# Minibinder swaps against a Photobacterium DUF4402 domain

A tyrosine just short of the chain's end marks one edge of the site on this target, the DUF4402 domain-containing protein from Photobacterium. From there the site runs along strands rich in hydrophobic residues and threonines. Every structure and effect described here is a prediction, with no binding measurements behind it.

Target sequence: MKKIIRAVTFVTFASLPLLSHAEDQNIQATIEVIAPLTLVQTSALDFGTIFSDSTTNVVVATTDAGAAAFNITGHDGDSVNITHDNTATMTHSTTSDTISVTGITTDLTTALLSTSPTEVKVGGTADIVNASSPLVVGTYTGTFNVSVVYQ

Starting binder, 86 residues: SEEIMKGMSYMKMLMPIGNPDDEEKEIMKEFREEMEEIQREYQKQPMTQERFEEMMREQEEASKRFMQRMKERQERKEREEREQQQ

Predicted structure:
């Protein structure tokens, strides 16, 4: 809850005696040492194999074998926010042909970290319906970003 | 107060789609290592707003270098395919 600085708008002229009342406060210097966030990819997002004349989108749910996965390690007991690209592009290995990836989703958008790594699964949809028909034969690959930040 | 803002510590990682070849995997691995090193370097000192913004700029530059390397690889693959057809 420290990401939001609450601005207290202070408008007063009638309480000025309080400004002359200096409290002798014990101001202590503090430092919080936290564990670094570490992300480790454990599997890629994999839509499998289709025929070049397919016209059906391929959906990989976060629970499917083709889901991407990564592990989060960080400070035990702290929470994180997890964000990601919503779309991506796969490109054919030797041509300029593409297949769009849409609906990229994660099974978690927040997580409470522990001493064990936290796994996040990632799914998406290969947009075959809007791709070239027939598809250029070959492999298509791409990338997308994930981001994790302490709350 | 000089309290470190935990929400300023973050990590960005590139995730692969499909079955990258060995060259793509190596480019991705080097990028991940570079991003981790940036974060480790900035964790040697308390994270202020200024340091967080500097870290983010370095991570953005690393991302641009990664994208350029992937683009150059793709253009080379396309050239090689055209040359084999001659």
């Amino acid at each position: 809850m420290k990401k939001i600085i609450r601005a207290v708008t202070f408008v007063t002229f009638a309480s000025l005696p309080l400004l002359s009342h200096a409290e002798d406060q014990n101001i202590q210097a503090t430092i919080e040492v936290i564990a670094p966030l570490t992300l480790v990819q454990t599997s890629a997002l994999d839509f499998g194999t289709i025929f070049s004349d397919s016209t059906t989108n391929v959906v990989v749910a976060t629970t499917d074998a083709g889901a991407a996965a990564f592990n989060i390690t960080g400070h035990d007991g702290d929470s994180v926010n997890i964000t990601h690209d919503n779309t991506a592009t796969m490109t054919h290995s030797t041509t300029s042909d593409t297949i769009s990836v849409t609906g990229i989703t994660t099974d978690l958008t927040t997580a409470l970290l522990s001493t064990s790594p936290t796994e996040v699964k990632v799914g998406g949809t290969a947009d075959i319906v809007n791709a070239s028909s027939p598809l250029v034969v070959g492999t298509y690959t791409g990338t997308f970003n994930v981001s994790v930040v302490y709350q | 107060s000089e309290e470190i803002m935990k929400g300023m510590s973050y990590m960005k990682m590139l995730m692969p789609i499909g079955n990258p070849d060995d060259e793509e995997k190596e480019i991705m691995k080097e990028f991940r290592e570079e991003m981790e090193e940036i974060q480790r370097e900035y964790q040697k000192q308390p994270m202020t707003q200024e340091r967080f913004e500097e870290m983010m700029r370095e991570q953005e530059e690393a991302s641009k270098r990664f994208m350029q390397r992937m683009k150059e690889r793709q253009e080379r693959k396309e050239r090689e395919e055209r040359e084999q057809q001659q």

The binder lays a strand, Y10 to G18, along the site, making backbone hydrogen bonds to target V148, V146, F144, G142 and L45. Its M11, M13, M15 and I17 rest on largely hydrophobic surfaces, and its two helices add peripheral contacts. Each round applies one or more swaps to the baseline, the best binder so far.

## Round 1: M28D

M28D makes the modelled interaction weaker. Binder M28, in the first helix, only grazes target G142 and T143, and the aspartate variant cannot be placed reliably. A short, charged side chain may be a poor fit so close to the paired strands.

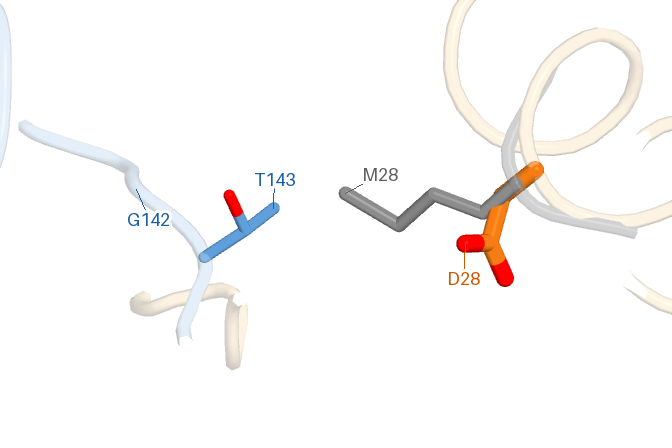
M28D overlaid on the earlier pose near target G142 and T143, with the old side chain gray, the new one orange and target residues blue. Only one of the repeated predictions is pictured each time, with dashes for its possible hydrogen bonds; the text counts only contacts that most of the models share.

## Round 2: M15R/E36L

With M15R/E36L, the binder is predicted to bind far worse. Its M15 lies mid-strand against target Q41, F70, F144 and V146, while its helical E36 just brushes target T38 and L39. No dependable complex emerges. Burying arginine among hydrophobic residues is a plausible cost, though the swaps are not separated.

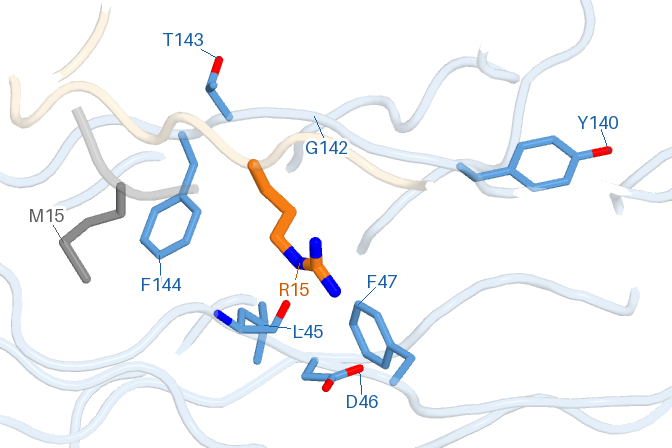
M15R overlaid on the earlier pose, with target L45, F47 and F144.

## Round 3: F31Y

The modelled interaction gets much stronger with F31Y, which enters the baseline. Binder F31, in the first helix, has no lasting target contact, and the tyrosine only skims target N145. Binder E78 also gains contact with target S96. The added hydroxyl may suit a polar edge, but these small changes do not explain so large a gain.

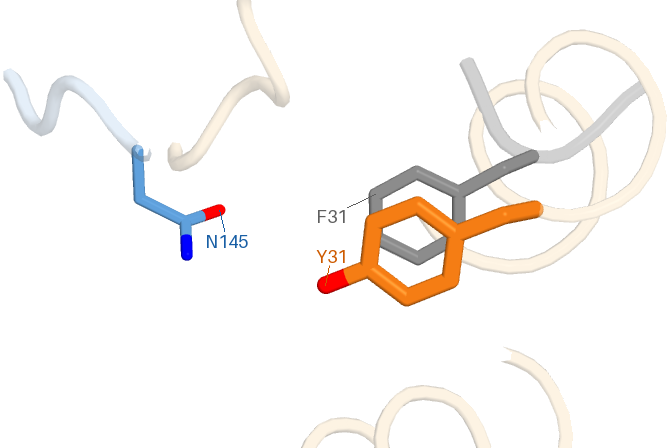
F31Y beside target N145.

## Round 4: M8W/I17V

M8W/I17V is predicted to bind much worse. Binder position 8, in the loop before the strand, stays off the target with either residue. The smaller V17 keeps its hold on target L45, F47, M90, G142 and F144 but gives up T143. Binder N19 gains a backbone bond to target Y140, while binder K12 and M28 lose contact with target N145 and T143. The cost cannot be assigned to either swap from this round.

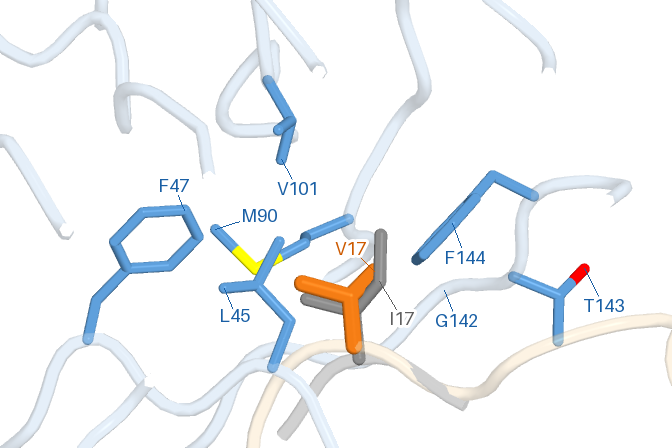
I17V among target L45, F47, M90 and F144.

## Round 5: E2R/P16A/Q74M

E2R/P16A/Q74M leaves the modelled interaction far weaker, with no trustworthy placement. In the baseline, binder E2 has no regular partner, P16 sits on target Q41 and A44, and Q74 hydrogen-bonds to the backbone of target H92 and T95. Alanine loosens the strand's backbone and methionine cannot replace the glutamine's bonds, so either could contribute.

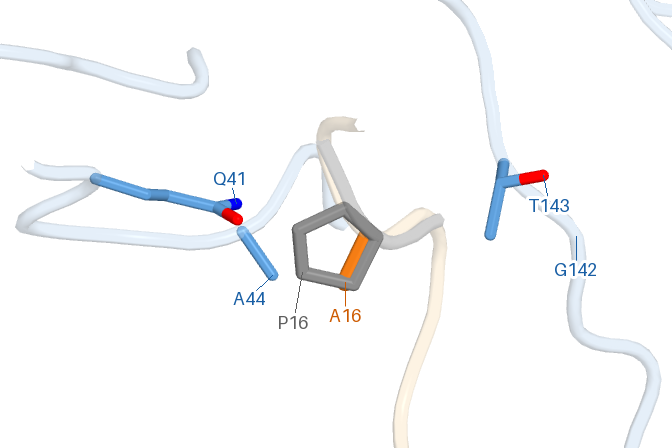
P16A with target Q41 and A44.

## Round 6: S9P/M11Q/F52Y

The S9P/M11Q/F52Y variant is predicted to bind worse, though with some doubt. Binder P9 preserves the backbone bond to target Y150 and adds contact with target I34. Binder Q11 rests on target L37 and L39 as methionine does, adding a hydrogen bond to the L37 backbone. Position 52, in the binder's second helix, stays clear of the target. The probable decline may reflect binder Y10 losing target S147 and binder K12 moving from target N145 to S147.

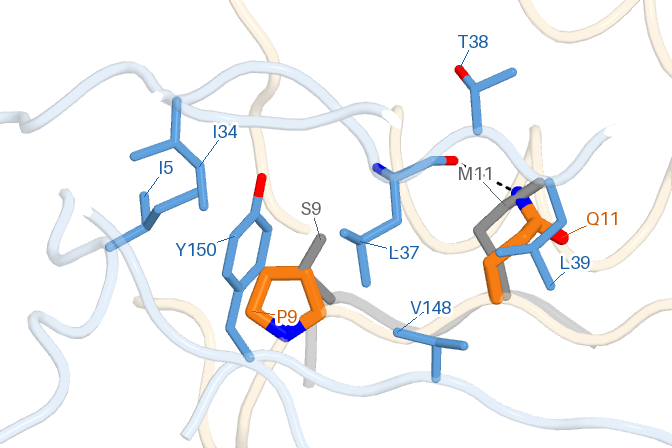
M11Q and S9P near target I34, L37, L39 and Y150.

## Round 7: K12E

K12E leaves the modelled interaction essentially unchanged, and the baseline keeps its lysine. This strand side chain trades target N145 for S147, while binder Y10 loses its hydrogen bond and packing there. Tolerance of a charge reversal suggests that position 12 is exposed and has no important charged partner.

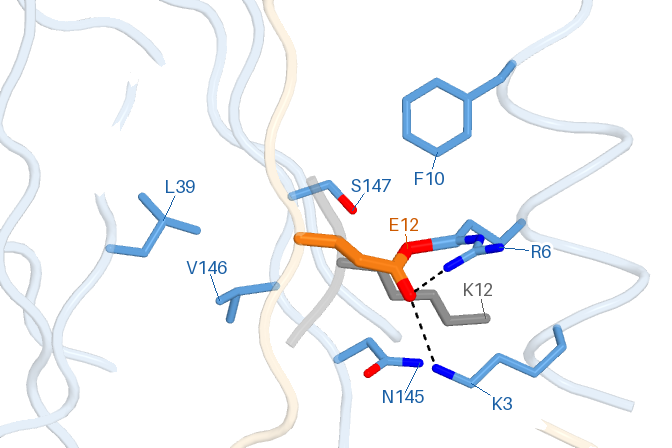
K12E with target N145, V146 and S147.

## Round 8: K6Q/I17M/E24R

Predicted binding is far worse for K6Q/I17M/E24R, whose position on the target is uncertain. The swaps remove binder K6's salt bridge to target D78, put a longer side chain into the pocket around target L45, F47 and F144, and replace binder E24, which hydrogen-bonds to target T141. Any of these could be responsible.

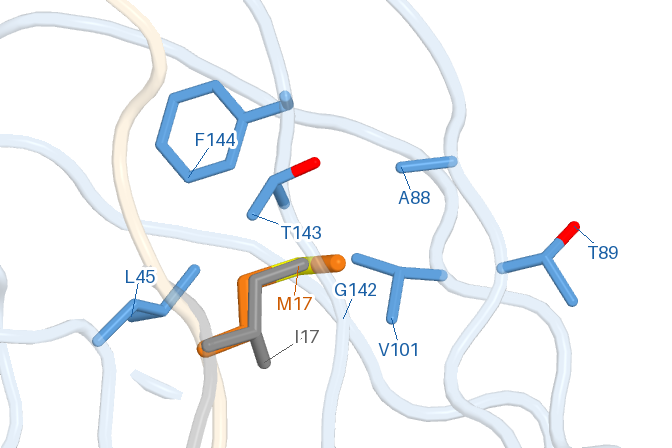
I17M near target L45, V101 and F144.

## Round 9: K6L

On its own, K6L makes the modelled interaction much weaker. The binder's loop lysine leans on target I34 and pairs with target D78; with leucine, the model finds no convincing complex. Leucine offers hydrophobic surface but no charge, so the salt bridge may help position this baseline's loop.

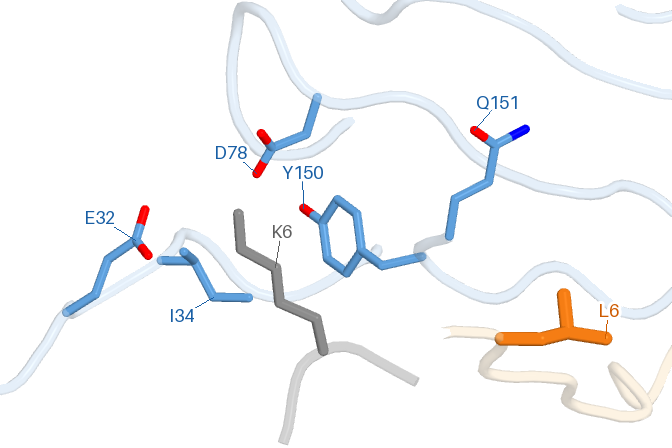
K6L overlaid on the earlier pose, with target E32, I34 and D78.

## Round 10: M15P/I17G/E81R

M15P/I17G/E81R is predicted to bind far worse, and its placement is unreliable. Proline at binder position 15 lacks the amide hydrogen used in strand pairing, here with target F144. Glycine at 17 would empty the pocket by target F47 and M90. These look costlier than replacing binder E81, on target T94, but none is tested alone.

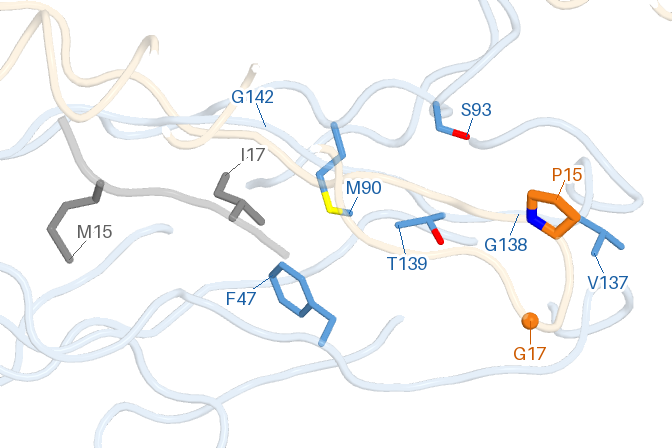
I17G and M15P overlaid on the earlier pose, near target F47, M90 and G142.

## Round 11: E2H/M15T

The modelled interaction gets far weaker with E2H/M15T, and no clear binding arrangement results. Binder E2 has no consistent target contact, which makes position 15 the likelier cause. Threonine suits strands, but may be too short and polar to cover target F70, F144 and V146 as methionine does.

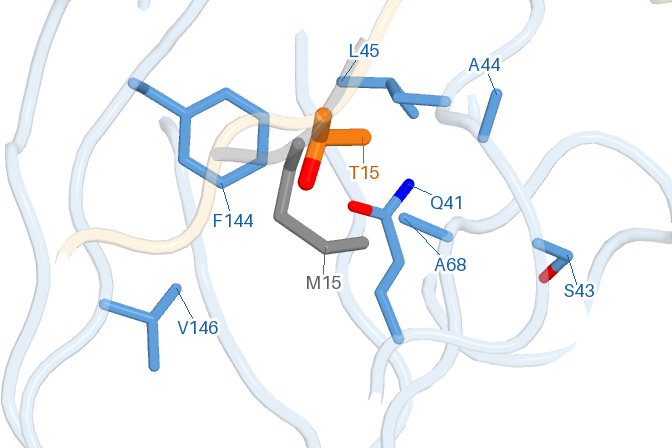
M15T with target Q41, F144 and V146.

## Round 12: P16G/E78L/E81D

For P16G/E78L/E81D, the prediction is much worse binding, without a settled pose. Glycine removes the binder ring that sits on target Q41 and A44. In the second helix, leucine cannot reproduce binder E78's hydrogen bond to the target S96 backbone, and aspartate shortens binder E81's reach toward target T94. Both proline replacements fare poorly, but always alongside other swaps.

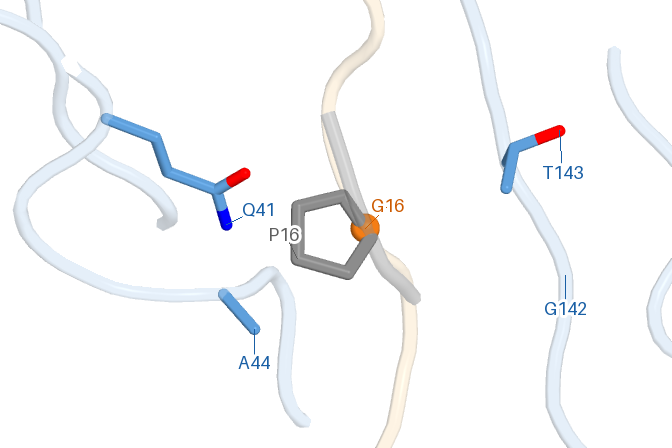
P16G beside target Q41 and A44.

## Round 13: S9D

S9D is predicted to bind worse. Just ahead of the binder's strand, aspartate keeps the serine's backbone bond and packing with target Y150. The contacts therefore offer no explanation, although the added charge might alter the loop's preferred shape.

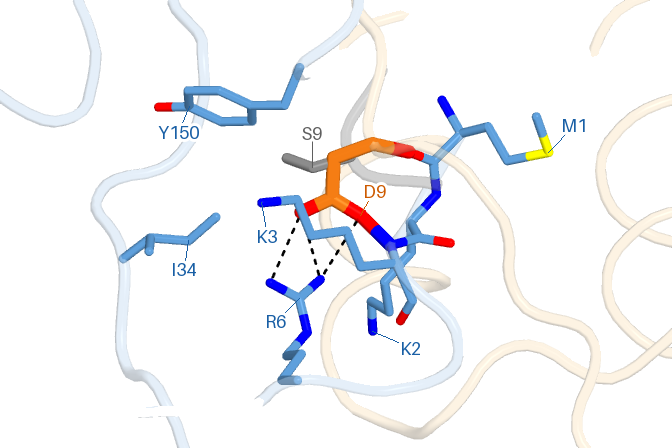
S9D near target I34 and Y150.

## Round 14: I17T/E78A

Under I17T/E78A the modelled interaction becomes far weaker, and the binder cannot be located with confidence. Threonine would bring a hydroxyl into the hydrophobic pocket of target L45, F47, M90 and F144, while alanine removes binder E78's bond to target S96. Burying a polar group is a reasonable suspect, though it is not isolated.

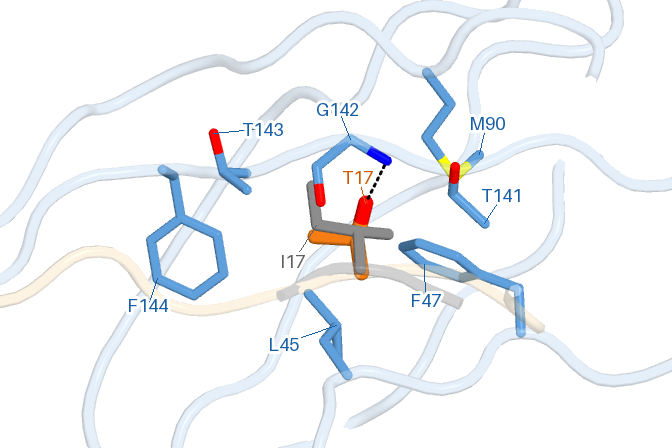
I17T among target L45, F47, M90 and F144.

## Round 15: M11Q/I17V

M11Q/I17V is predicted to bind better and becomes the baseline. Binder Q11 retains the packing on target L37 and L39 and adds a hydrogen bond to the L37 backbone. Binder V17 loses target T143 but still occupies the pocket, presumably because it remains branched and hydrophobic.

Nearby, binder M5 gains target E32 and I34, and binder S9 gains I34 while losing its backbone bond to target Y150. Binder Y10 lets go of target S147. Neither swap can take sole credit, but their showing here casts suspicion on their partners in rounds 4 and 6.

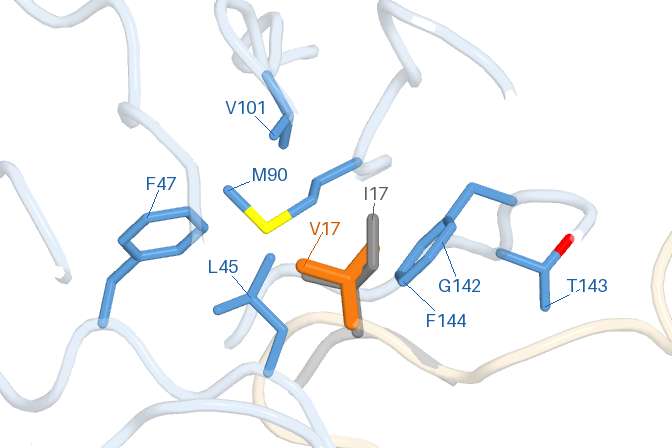
I17V with target L45, F47, M90, V101 and F144.

## Round 16: M8W

M8W alone makes the modelled interaction much weaker. Where the methionine has no stable contact, tryptophan only brushes target I34. Binder S9 regains its bond to target Y150, but binder M5 loses target E32 and I34, and binder K6 stops packing on target D78. In this setting the bulky ring seems to disturb the loop without finding a seat.

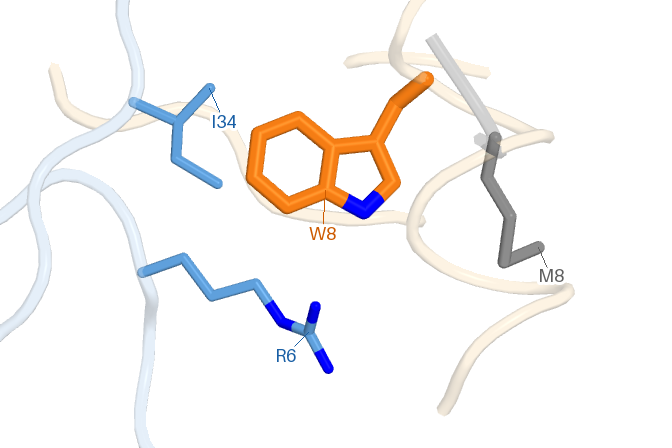
M8W near target I34, with the old binder overlaid on the new pose.

## Round 17: M8W/S9D

The pair M8W/S9D is predicted to bind far worse. Binder W8 makes only glancing contact with target E32 and I34. Binder D9 forms a backbone bond to target Y150, but lacks the serine's contacts with target I34 and A35. Binder E24 gains a bond to target T141, while binder K6 loses target D78 and Y150. The loop appears to surrender its anchor for little return.

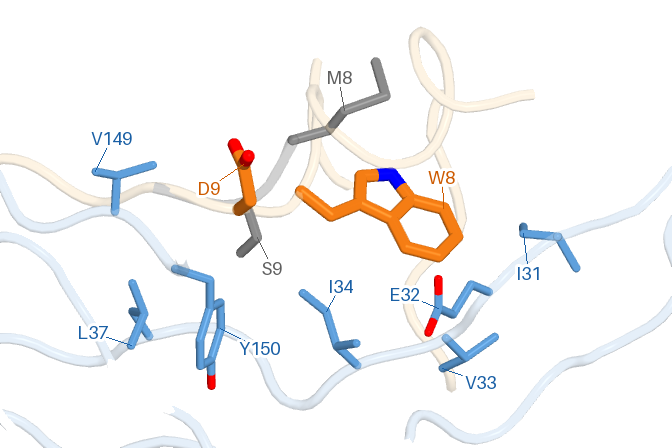
S9D and M8W with target E32, I34 and Y150.

## Round 18: E2D/D21L

With E2D/D21L, the modelled interaction is much weaker and the pose is in doubt. Both binder loop positions are marginal in the baseline, E2 near target H75 and D21 near target S93 and T139. Such light contacts do not explain the drop, though aspartate 21 might help shape the turn into the first helix.

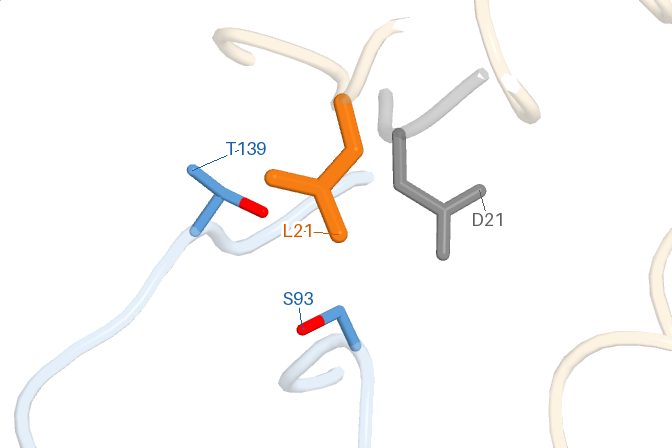
D21L beside target S93 and T139.

## Round 19: M8W/S9D/E36Q

M8W/S9D/E36Q makes the modelled interaction stronger and is carried forward. In the first helix, binder E36 only skims target V40, whereas Q36 rests on it and hydrogen-bonds to the target Q41 backbone. Binder W8 now lies on target I34 and P36, with a backbone bond to target L37, and binder D9 pairs with target Y150. Binder Y10 and K12 recover target S147 and N145, although binder K6 loses its salt bridge and M5 loses target E32.

Only E36Q separates this variant from round 17, so it accounts for the reversal in this background. The neutral amide, which can donate a hydrogen bond, may settle the helix and let the tryptophan seat. Its effect without the loop swaps is untested.

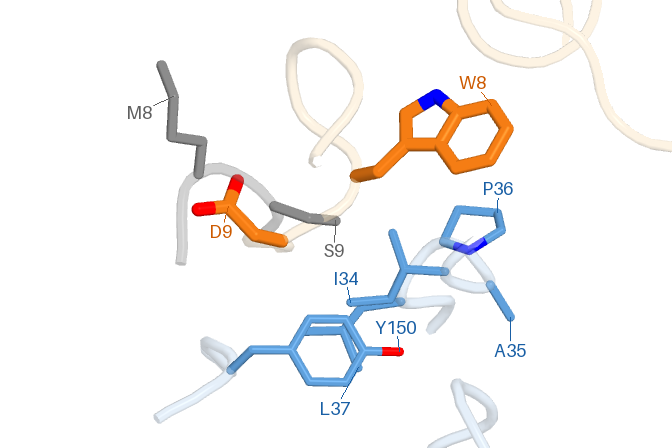
S9D and M8W with target I34, P36, L37 and Y150.

## The final design

The round 19 binder is the best overall. It carries M8W/S9D/M11Q/I17V/F31Y/E36Q, has a confidently modelled interface, and is predicted to bind far better than the starting design.

Final sequence: SEEIMKGWDYQKMLMPVGNPDDEEKEIMKEYREEMQEIQREYQKQPMTQERFEEMMREQEEASKRFMQRMKERQERKEREEREQQQ

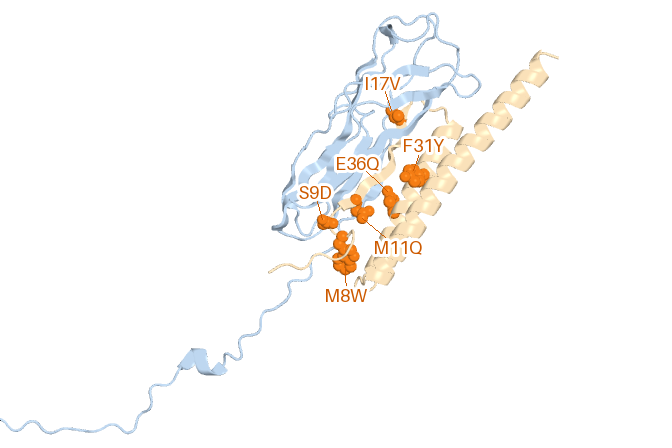
The whole final complex, with the target pale blue, the binder pale orange and side chains that differ from the start as orange spheres.

## What this target wants

The predictions favor a binder strand that pairs with the target backbone from Y150 to Y140, and with target L45 and F47 on its other side. Binder M13 and M15, both long and hydrophobic, cover target F70 and V146, with M15 also on F144. Position 17 suits a branched hydrophobic residue, valine or isoleucine, against target L45, F47 and M90. Proline is retained at 16, glutamine fits at 11, and position 12 accepts either charge.

On the binder's first helix, the predictions favor tyrosine at 31, methionine over aspartate at 28, and glutamine at 36 alongside W8 and D9. Those two loop residues score poorly without Q36, so they are best treated as a set with it.

Swaps to avoid include charged, polar or strand-breaking residues at 15 and glycine, threonine or methionine at 17, although all were tested in combinations. Binder K6 is worth keeping unless the loop has another anchor, as it appears to once W8 rests on target I34 and P36.